Interviewer: An aspartate on one of the target's helices offers its carboxylate to a serine-bearing loop of the binder. The target is a bacterial heavy-metal-associated domain-containing protein, and the binder is a nanobody, numbered straight along its chain.

Target: MNDTALKNKVIQTLLDIIPHLEIAHHIPGRIRLRISFSGIESLQGVDLGNHVNQIPGILSVRVNALALSAVVEYDPERLDPGLWEALAGLKDRPEQTKEVVDRLLALWG

Starting nanobody: QVQLQESGGGLVQAGGSLRLSCAVSGITFSDYLMYWYRQAPGKQRELVAIILTSGSTNYADSAKGRFTISRDNTKNTVYLQMDNLKPEDTAVYYCNAWQLGDDYWGQGTQVTVSS

This is the structural model for those sequences.
Amino acid sequence: MNDTALKNKVIQTLLDIIPHLEIAHHIPGRIRLRISFSGIESLQGVDLGNHVNQIPGILSVRVNALALSAVVEYDPERLDPGLWEALAGLKDRPEQTKEVVDRLLALWG
Amino acid sequence: QVQLQESGGGLVQAGGSLRLSCAVSGITFSDYLMYWYRQAPGKQRELVAIILTSGSTNYADSAKGRFTISRDNTKNTVYLQMDNLKPEDTAVYYCNAWQLGDDYWGQGTQVTVSS
């Protein structure tokens, strides 16, 4: 899979799962997410950890399907904490989608 | 050779409905996020609705509850059902196909809502 195709798959996976996620707790370098029941079903066919781990700055992703939660650890010097807030906000501000995706893609740059 | 062709616009009275279509050729349609944008005279182009490759949708506040975006990957077509139209919805409506490295736009279709 070429680099562009991989990036597109990561982007599409993230955009598809974001409506099912809520930020439960966020400090720079660590974000805890709450996952809806519909989100857990959507994630069962998707290796979230594999796709998210391709994002530069991600250190670990742990999903607990039974607890309906995930914890992401990341390097805040590499991955701006504000980008997570912007991604989580896309369900309420969809007009920002292309801009936020451009910020995400800049991490590979 | 990429073509996005909008249709279904026109003149409609307030409270009425229209269904826009955008037929797409020259790309692998199912790989693209599809958008509807609109631009009223003297205003900046604004997002109306998004539909993902999975079929998941999202809407700008101005469209929520009144407009429905859908896609048919077998016909390479994206639709915008617009109900309870208001004069403020008067604009040129644009279809947009997007993925990383590709950002294609249609020429637009005029929607005019009279009071």

How do they meet?

Designer: That aspartate is D16, and it accepts hydrogen bonds from S54 and S56 in the nanobody's CDR2. CDR1 lies by target Q12, while CDR3 reaches from target N8 across to K98 and V101. The structures are computed, and so is every verdict on whether binding rises, falls or holds; nothing here is measured. Each variant is compared with its parent, the best design up to then.

Interviewer: What does S56K do?

Designer: It is predicted to be very harmful. Serine's hydrogen bond to target D16 might seem replaceable by a lysine salt bridge, but the variant has no reliable pose, so the cause stays unclear.

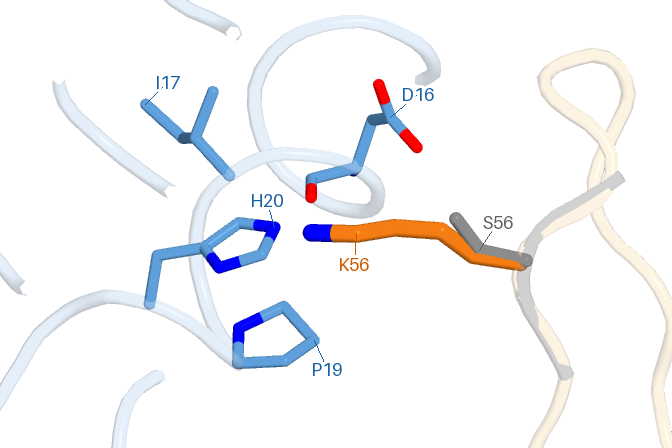
S56K laid onto the parent's pose near target D16, P19 and H20, with the old side chain gray, the new one orange and target residues blue. In every panel, a dashed line is a polar contact in that particular model; the text counts only contacts that most of the models share.

Interviewer: And S56R+Q99N?

Designer: This too is predicted to be strongly harmful. In the parent, S56 bonds to target D16 and Q99, in CDR3, rests against target N8. The variant's placement is too uncertain to show what replaces those contacts, and either mutation could be responsible.

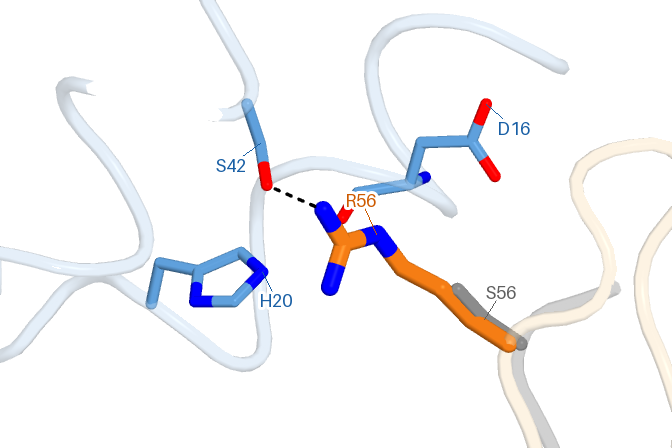
S56R with target D16, H20 and S42.

Interviewer: How does L52I fare?

Designer: It is predicted to be harmful. Isoleucine still lies against target L15 and D16, as leucine does in this CDR2 position, but binder L33 loses target Q12 and S56 loses its bond to D16. Branching nearer the backbone may nudge the loop out of place.

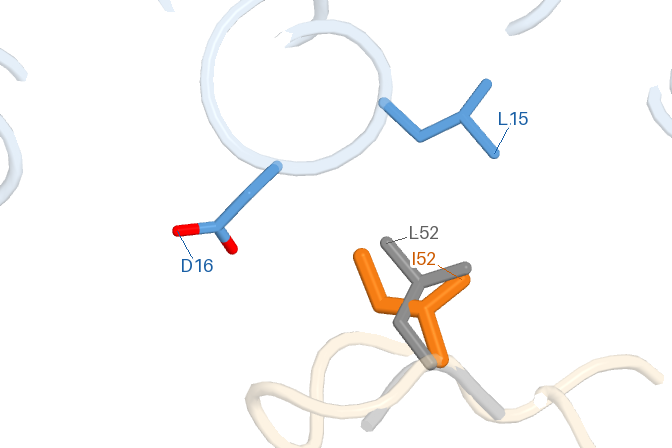
L52I with target L15 and D16.

Interviewer: What about S56F+L100F?

Designer: The pair is predicted to be harmless, with no real gain, so the parent stays. F56 trades the D16 hydrogen bond for contact with target P19. In CDR3, F100 keeps leucine's contacts with target T4, K7 and L105 and its backbone bond to N8. Binder L33, L52 and N58 each give up some contact, which the new ring at P19 may offset.

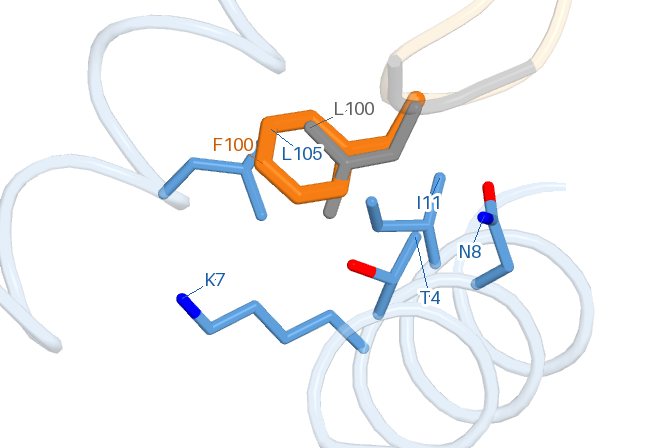
L100F with target T4, K7, N8, I11 and L105.

Interviewer: And S56N alone?

Designer: Predicted to be neutral, and it isn't kept. Asparagine only grazes target D16, and binder D31 loses its backbone bond to target Q12. Serine's hydrogen bond at position 56 therefore seems dispensable.

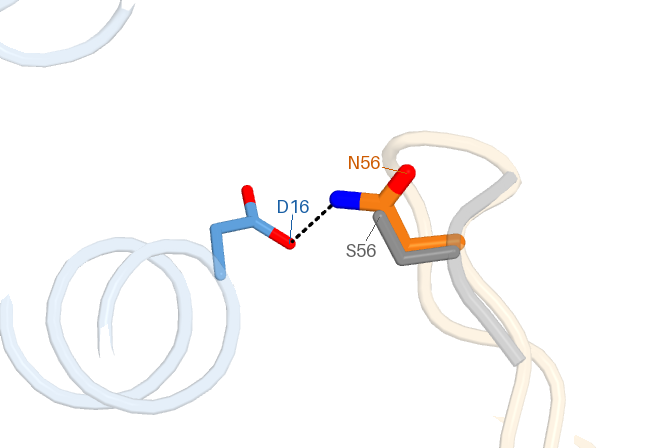
S56N with target D16.

Interviewer: What happens with D31E+N96T?

Designer: The combination is predicted to be severely harmful. The parent bonds to target Q12 through the backbone of D31 in CDR1, and to target K98 through N96 in CDR3. Threonine might be too short to reach that lysine, but without a trustworthy pose neither mutation can be singled out.

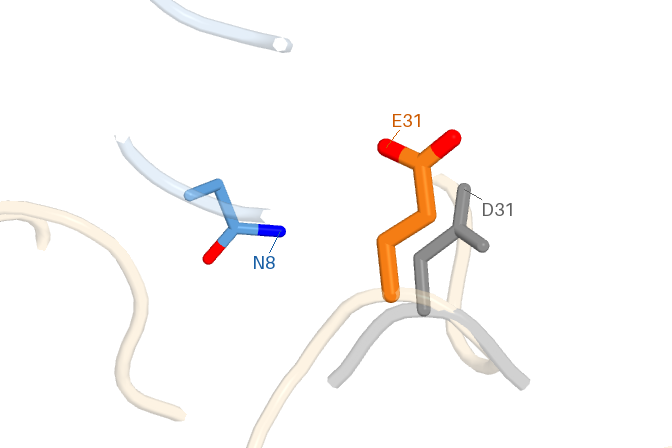
D31E with target N8.

Interviewer: S56Q+Y59T?

Designer: It is predicted to be very harmful. It replaces a serine bonded to target D16 and a CDR2 tyrosine that just brushes target P94. No dependable complex emerges, and those old contacts don't explain so large a loss.

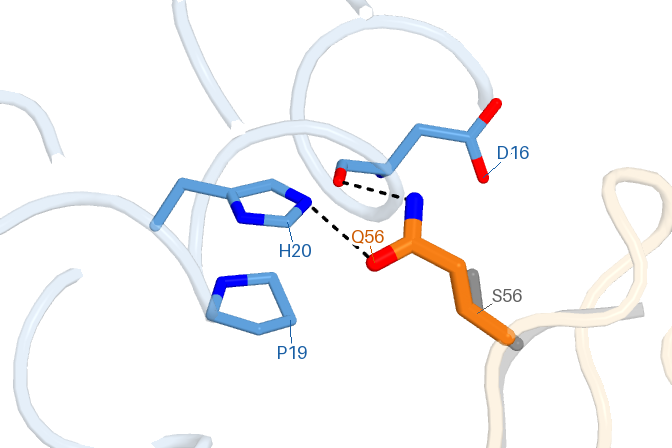
S56Q with target D16, P19 and H20.

Interviewer: How about W98V+Q99E, in CDR3?

Designer: Together they are predicted to be highly harmful. Binder W98 lies against target K98 and V101, and Q99 against target N8. Valine offers far less surface than an aromatic ring, and glutamate adds a charge. Either could matter, though the variant's pose is too doubtful to tell.

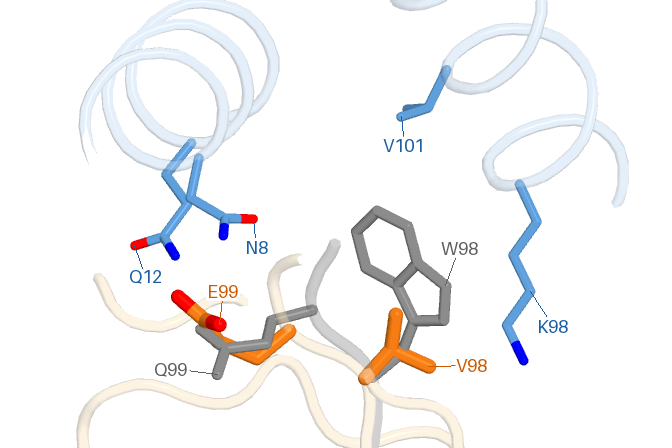
W98V+Q99E laid onto the parent's pose, with target N8, Q12, K98 and V101.

Interviewer: And L52K+Y59W?

Designer: The pair is predicted to be very harmful. A charged side chain replaces the leucine covering target L15 and D16, and a larger ring replaces the tyrosine near target P94. Lysine may suit the greasy L15 poorly, but there is no credible pose to check that against.

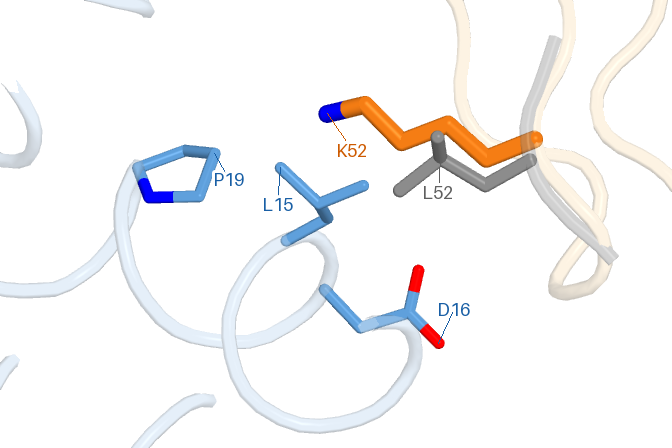
L52K with target L15, D16 and P19.

Interviewer: What does W98Y+Q99M do?

Designer: It is predicted to be helpful, and this variant becomes the parent. Tyrosine keeps tryptophan's contacts with target K98 and V101, and its hydroxyl adds a hydrogen bond to target D102. Methionine retains N8 and extends to target I11 and Q12. Nearby, binder L33 moves from Q12 to L15, and L100 leaves T4 and K7 to lean on N8. The new polar bond and the added nonpolar contact are both plausible reasons, so the credit is shared.

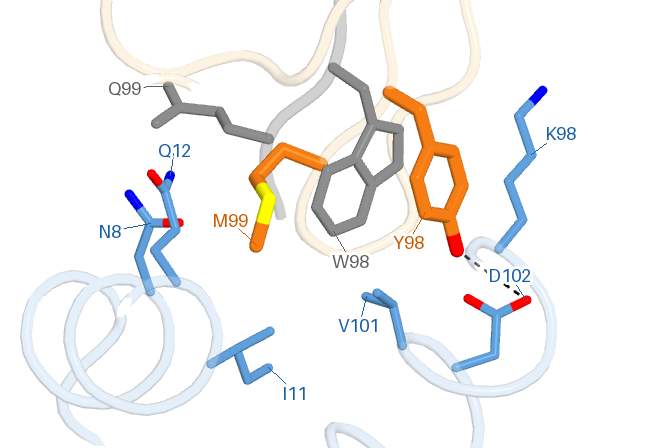
W98Y+Q99M with target N8, I11, Q12, K98, V101 and D102.

Interviewer: What of L52E+Y59F?

Designer: This variant is predicted to be strongly harmful. E52 still touches target L15, but it puts a negative charge beside D16, where leucine sat uncharged. F59 skims target P94 much as tyrosine does, and binder N58 loses its bond to the backbone of target K91. Charge repulsion is a likely contributor, though the mutations aren't separated.

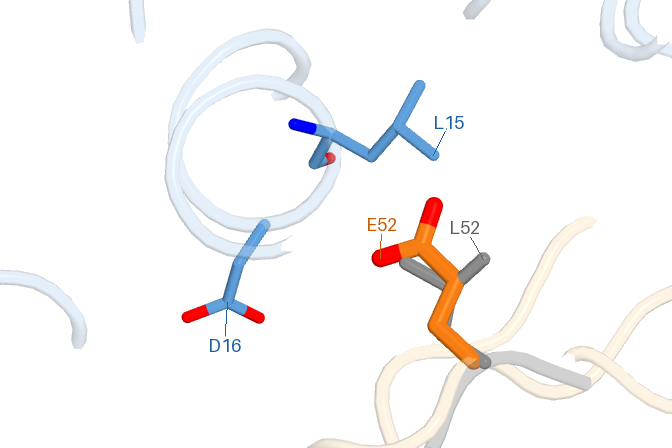
L52E with target L15 and D16.

Interviewer: And L52W?

Designer: It is predicted to be very harmful. Tryptophan keeps target L15, leaves D16 and reaches I18, P19 and L90. Around it the hydrogen bonds reshuffle: binder T53 switches from Q12 to D16, S54 loses D16, N58 loses the L90 backbone, and D31 picks up Q12. The ring touches more of the target, but apparently at the cost of the loop's fit.

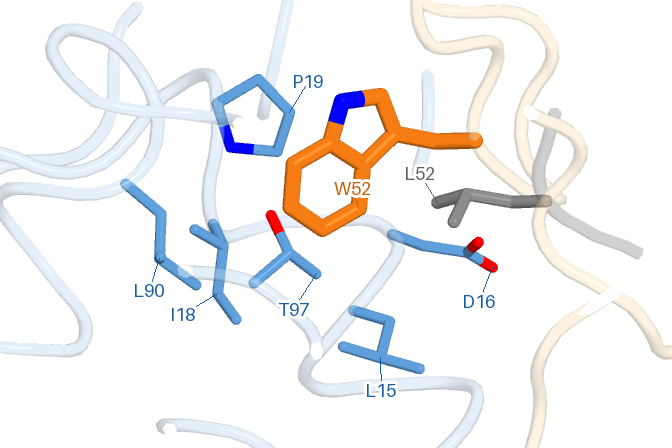
L52W with target L15, D16, I18, P19 and L90.

Interviewer: How does Y35I turn out?

Designer: It is predicted to be helpful, and it is carried forward. The tyrosine, at the end of CDR1, presses against target K98, whereas isoleucine hardly reaches it. Binder I50 also loses target P94, and M99 loses Q12. These contacts don't explain the gain; perhaps a smaller side chain leaves the lysine more room.

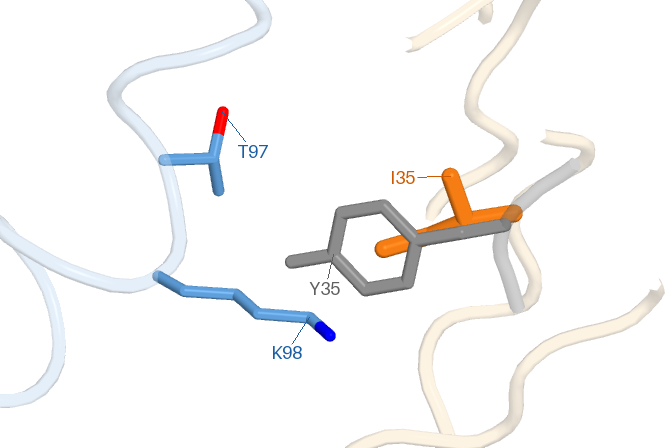
Y35I with target T97 and K98.

Interviewer: L52Y+M99I?

Designer: That pair is predicted to be harmful. Y52 holds target L15 but lets go of D16, while I99 touches target N8 as methionine does. Binder T53 and S54 gain contact with D16, yet Y98 loses its bond to target D102 and Y37 its contact with target K98. Either mutation could be shifting the fit.

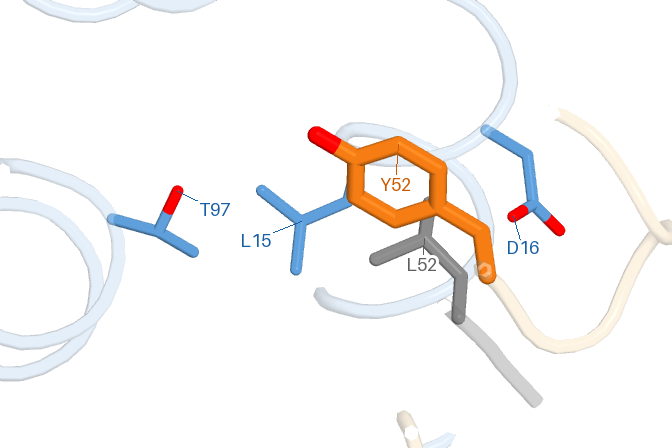
L52Y with target L15, D16 and T97.

Interviewer: What about D31E+L33M, in CDR1?

Designer: The two are predicted to be helpful, giving a new parent. D31 by now makes only glancing contact with target N8 and Q12, whereas E31 bonds to N8 through its backbone. Position 33 moves from target L15 to T97, and binder T53 gains a backbone bond to Q12. The loop may simply sit better, although neither mutation is isolated. D31E was also in the harmful pair with N96T, so its partner or the surrounding sequence seems to matter.

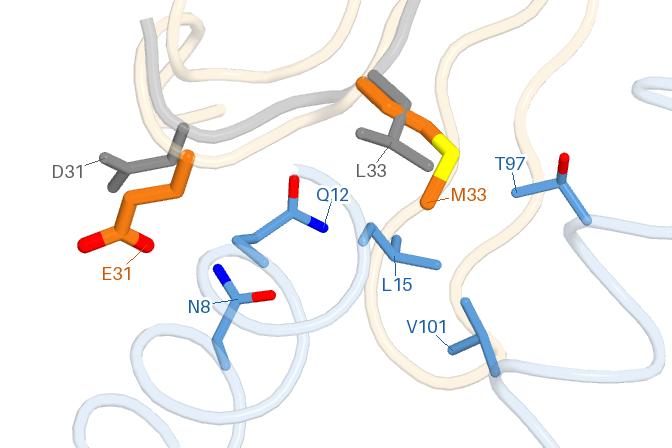
D31E+L33M with target N8, Q12, L15, T97 and V101.

Interviewer: And M33R?

Designer: It is predicted to be severely harmful. Arginine leaves methionine's place against target T97, bonding to Q12 and lying along L15. Meanwhile binder E31 and T53 lose their backbone bonds to N8 and Q12, and S56 loses D16. A long, charged side chain between these target helices seems to disrupt more than it adds.

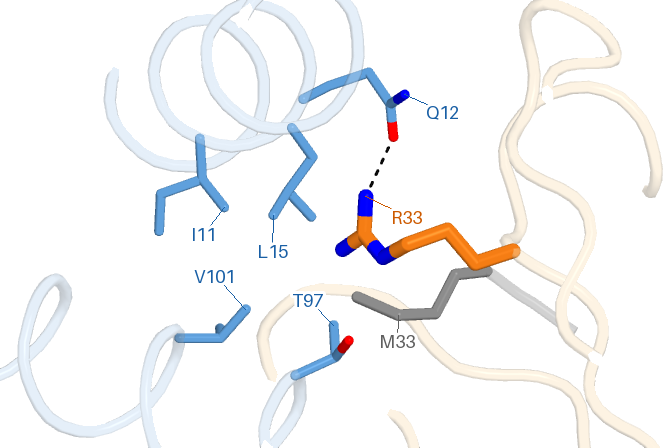
M33R with target I11, Q12, L15, T97 and V101.

Interviewer: What does S54R+N96D do?

Designer: It is predicted to be harmless but no better, so the parent stands. Hydrogen bonds give way to salt bridges, R54 with target D16 and D96 with target K98, and binder I35 gains contact with that lysine. Charged groups pay to shed their water, which may cancel the added attraction.

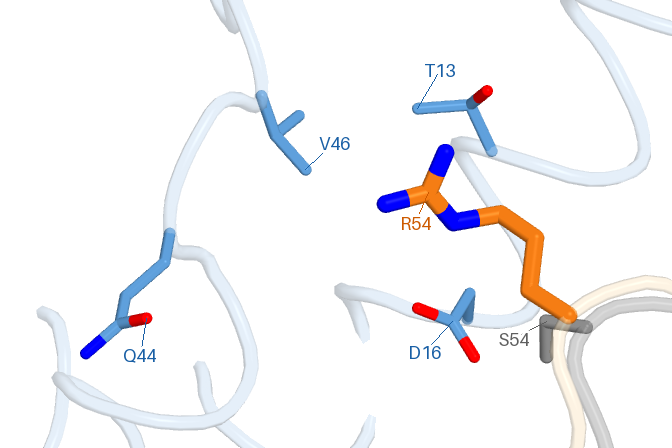
S54R with target T13, D16, Q44 and V46.

Interviewer: And S54D?

Designer: It is predicted to be very harmful. Serine donates a hydrogen bond to target D16, whereas aspartate would face it with a like charge. The variant can't be placed reliably, so repulsion is an inference, but it fits arginine being tolerated here in the previous pair.

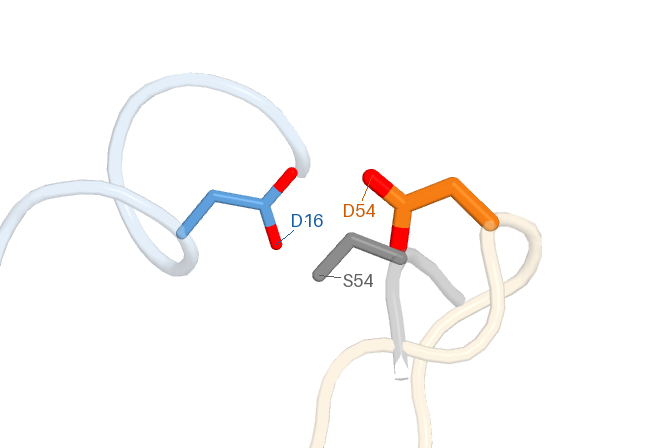
S54D with target D16.

Interviewer: Which design comes out best overall?

Designer: The one carrying D31E+L33M+Y35I+W98Y+Q99M. It is predicted to bind far better than the starting nanobody, and its interface is modelled with confidence.

Final nanobody: QVQLQESGGGLVQAGGSLRLSCAVSGITFSEYMMIWYRQAPGKQRELVAIILTSGSTNYADSAKGRFTISRDNTKNTVYLQMDNLKPEDTAVYYCNAYMLGDDYWGQGTQVTVSS

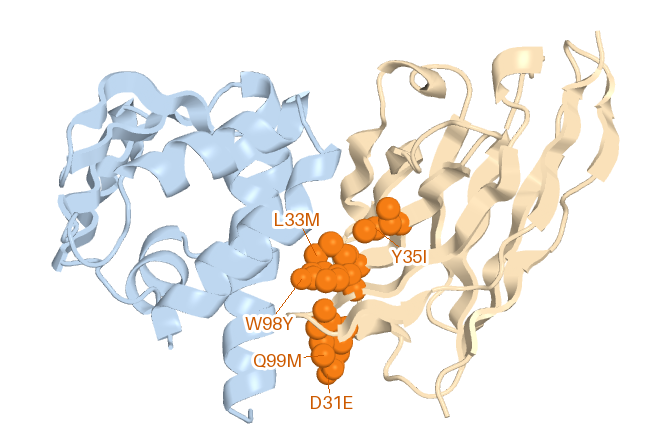
The whole final complex, with the target pale blue, the binder pale orange and side chains that differ from the start shown as orange spheres.

Interviewer: So what does this target want from a binder?

Designer: Around target L15 and D16, the predictions favor leucine at binder position 52, since every variant replacing it does worse, even with isoleucine. They favor a hydrogen-bond donor at 54, with serine sufficient. Position 56 tolerates serine or asparagine, and phenylalanine in one pairing. T53 holds target Q12, and N58 holds the backbone of L90 and K91.

Around target K98, they favor an aromatic at binder position 98, with tyrosine also reaching target D102, and isoleucine over tyrosine at 35. Binder N96 and D103 supply the lysine's polar and charged partners, while framework L47 covers target P94 and E95. The preferred design has methionine at 33 against target T97, and E31, M99 and a large nonpolar residue at 100 around target N8, though those preferences come from paired mutations.

The predictions argue against acids beside target D16, bulky rings at binder position 52, lysine at 56 and arginine at 33. Extra contacts or salt bridges alone bring no assured gain: the favored side chains are those that fit while leaving most neighboring hydrogen bonds in place.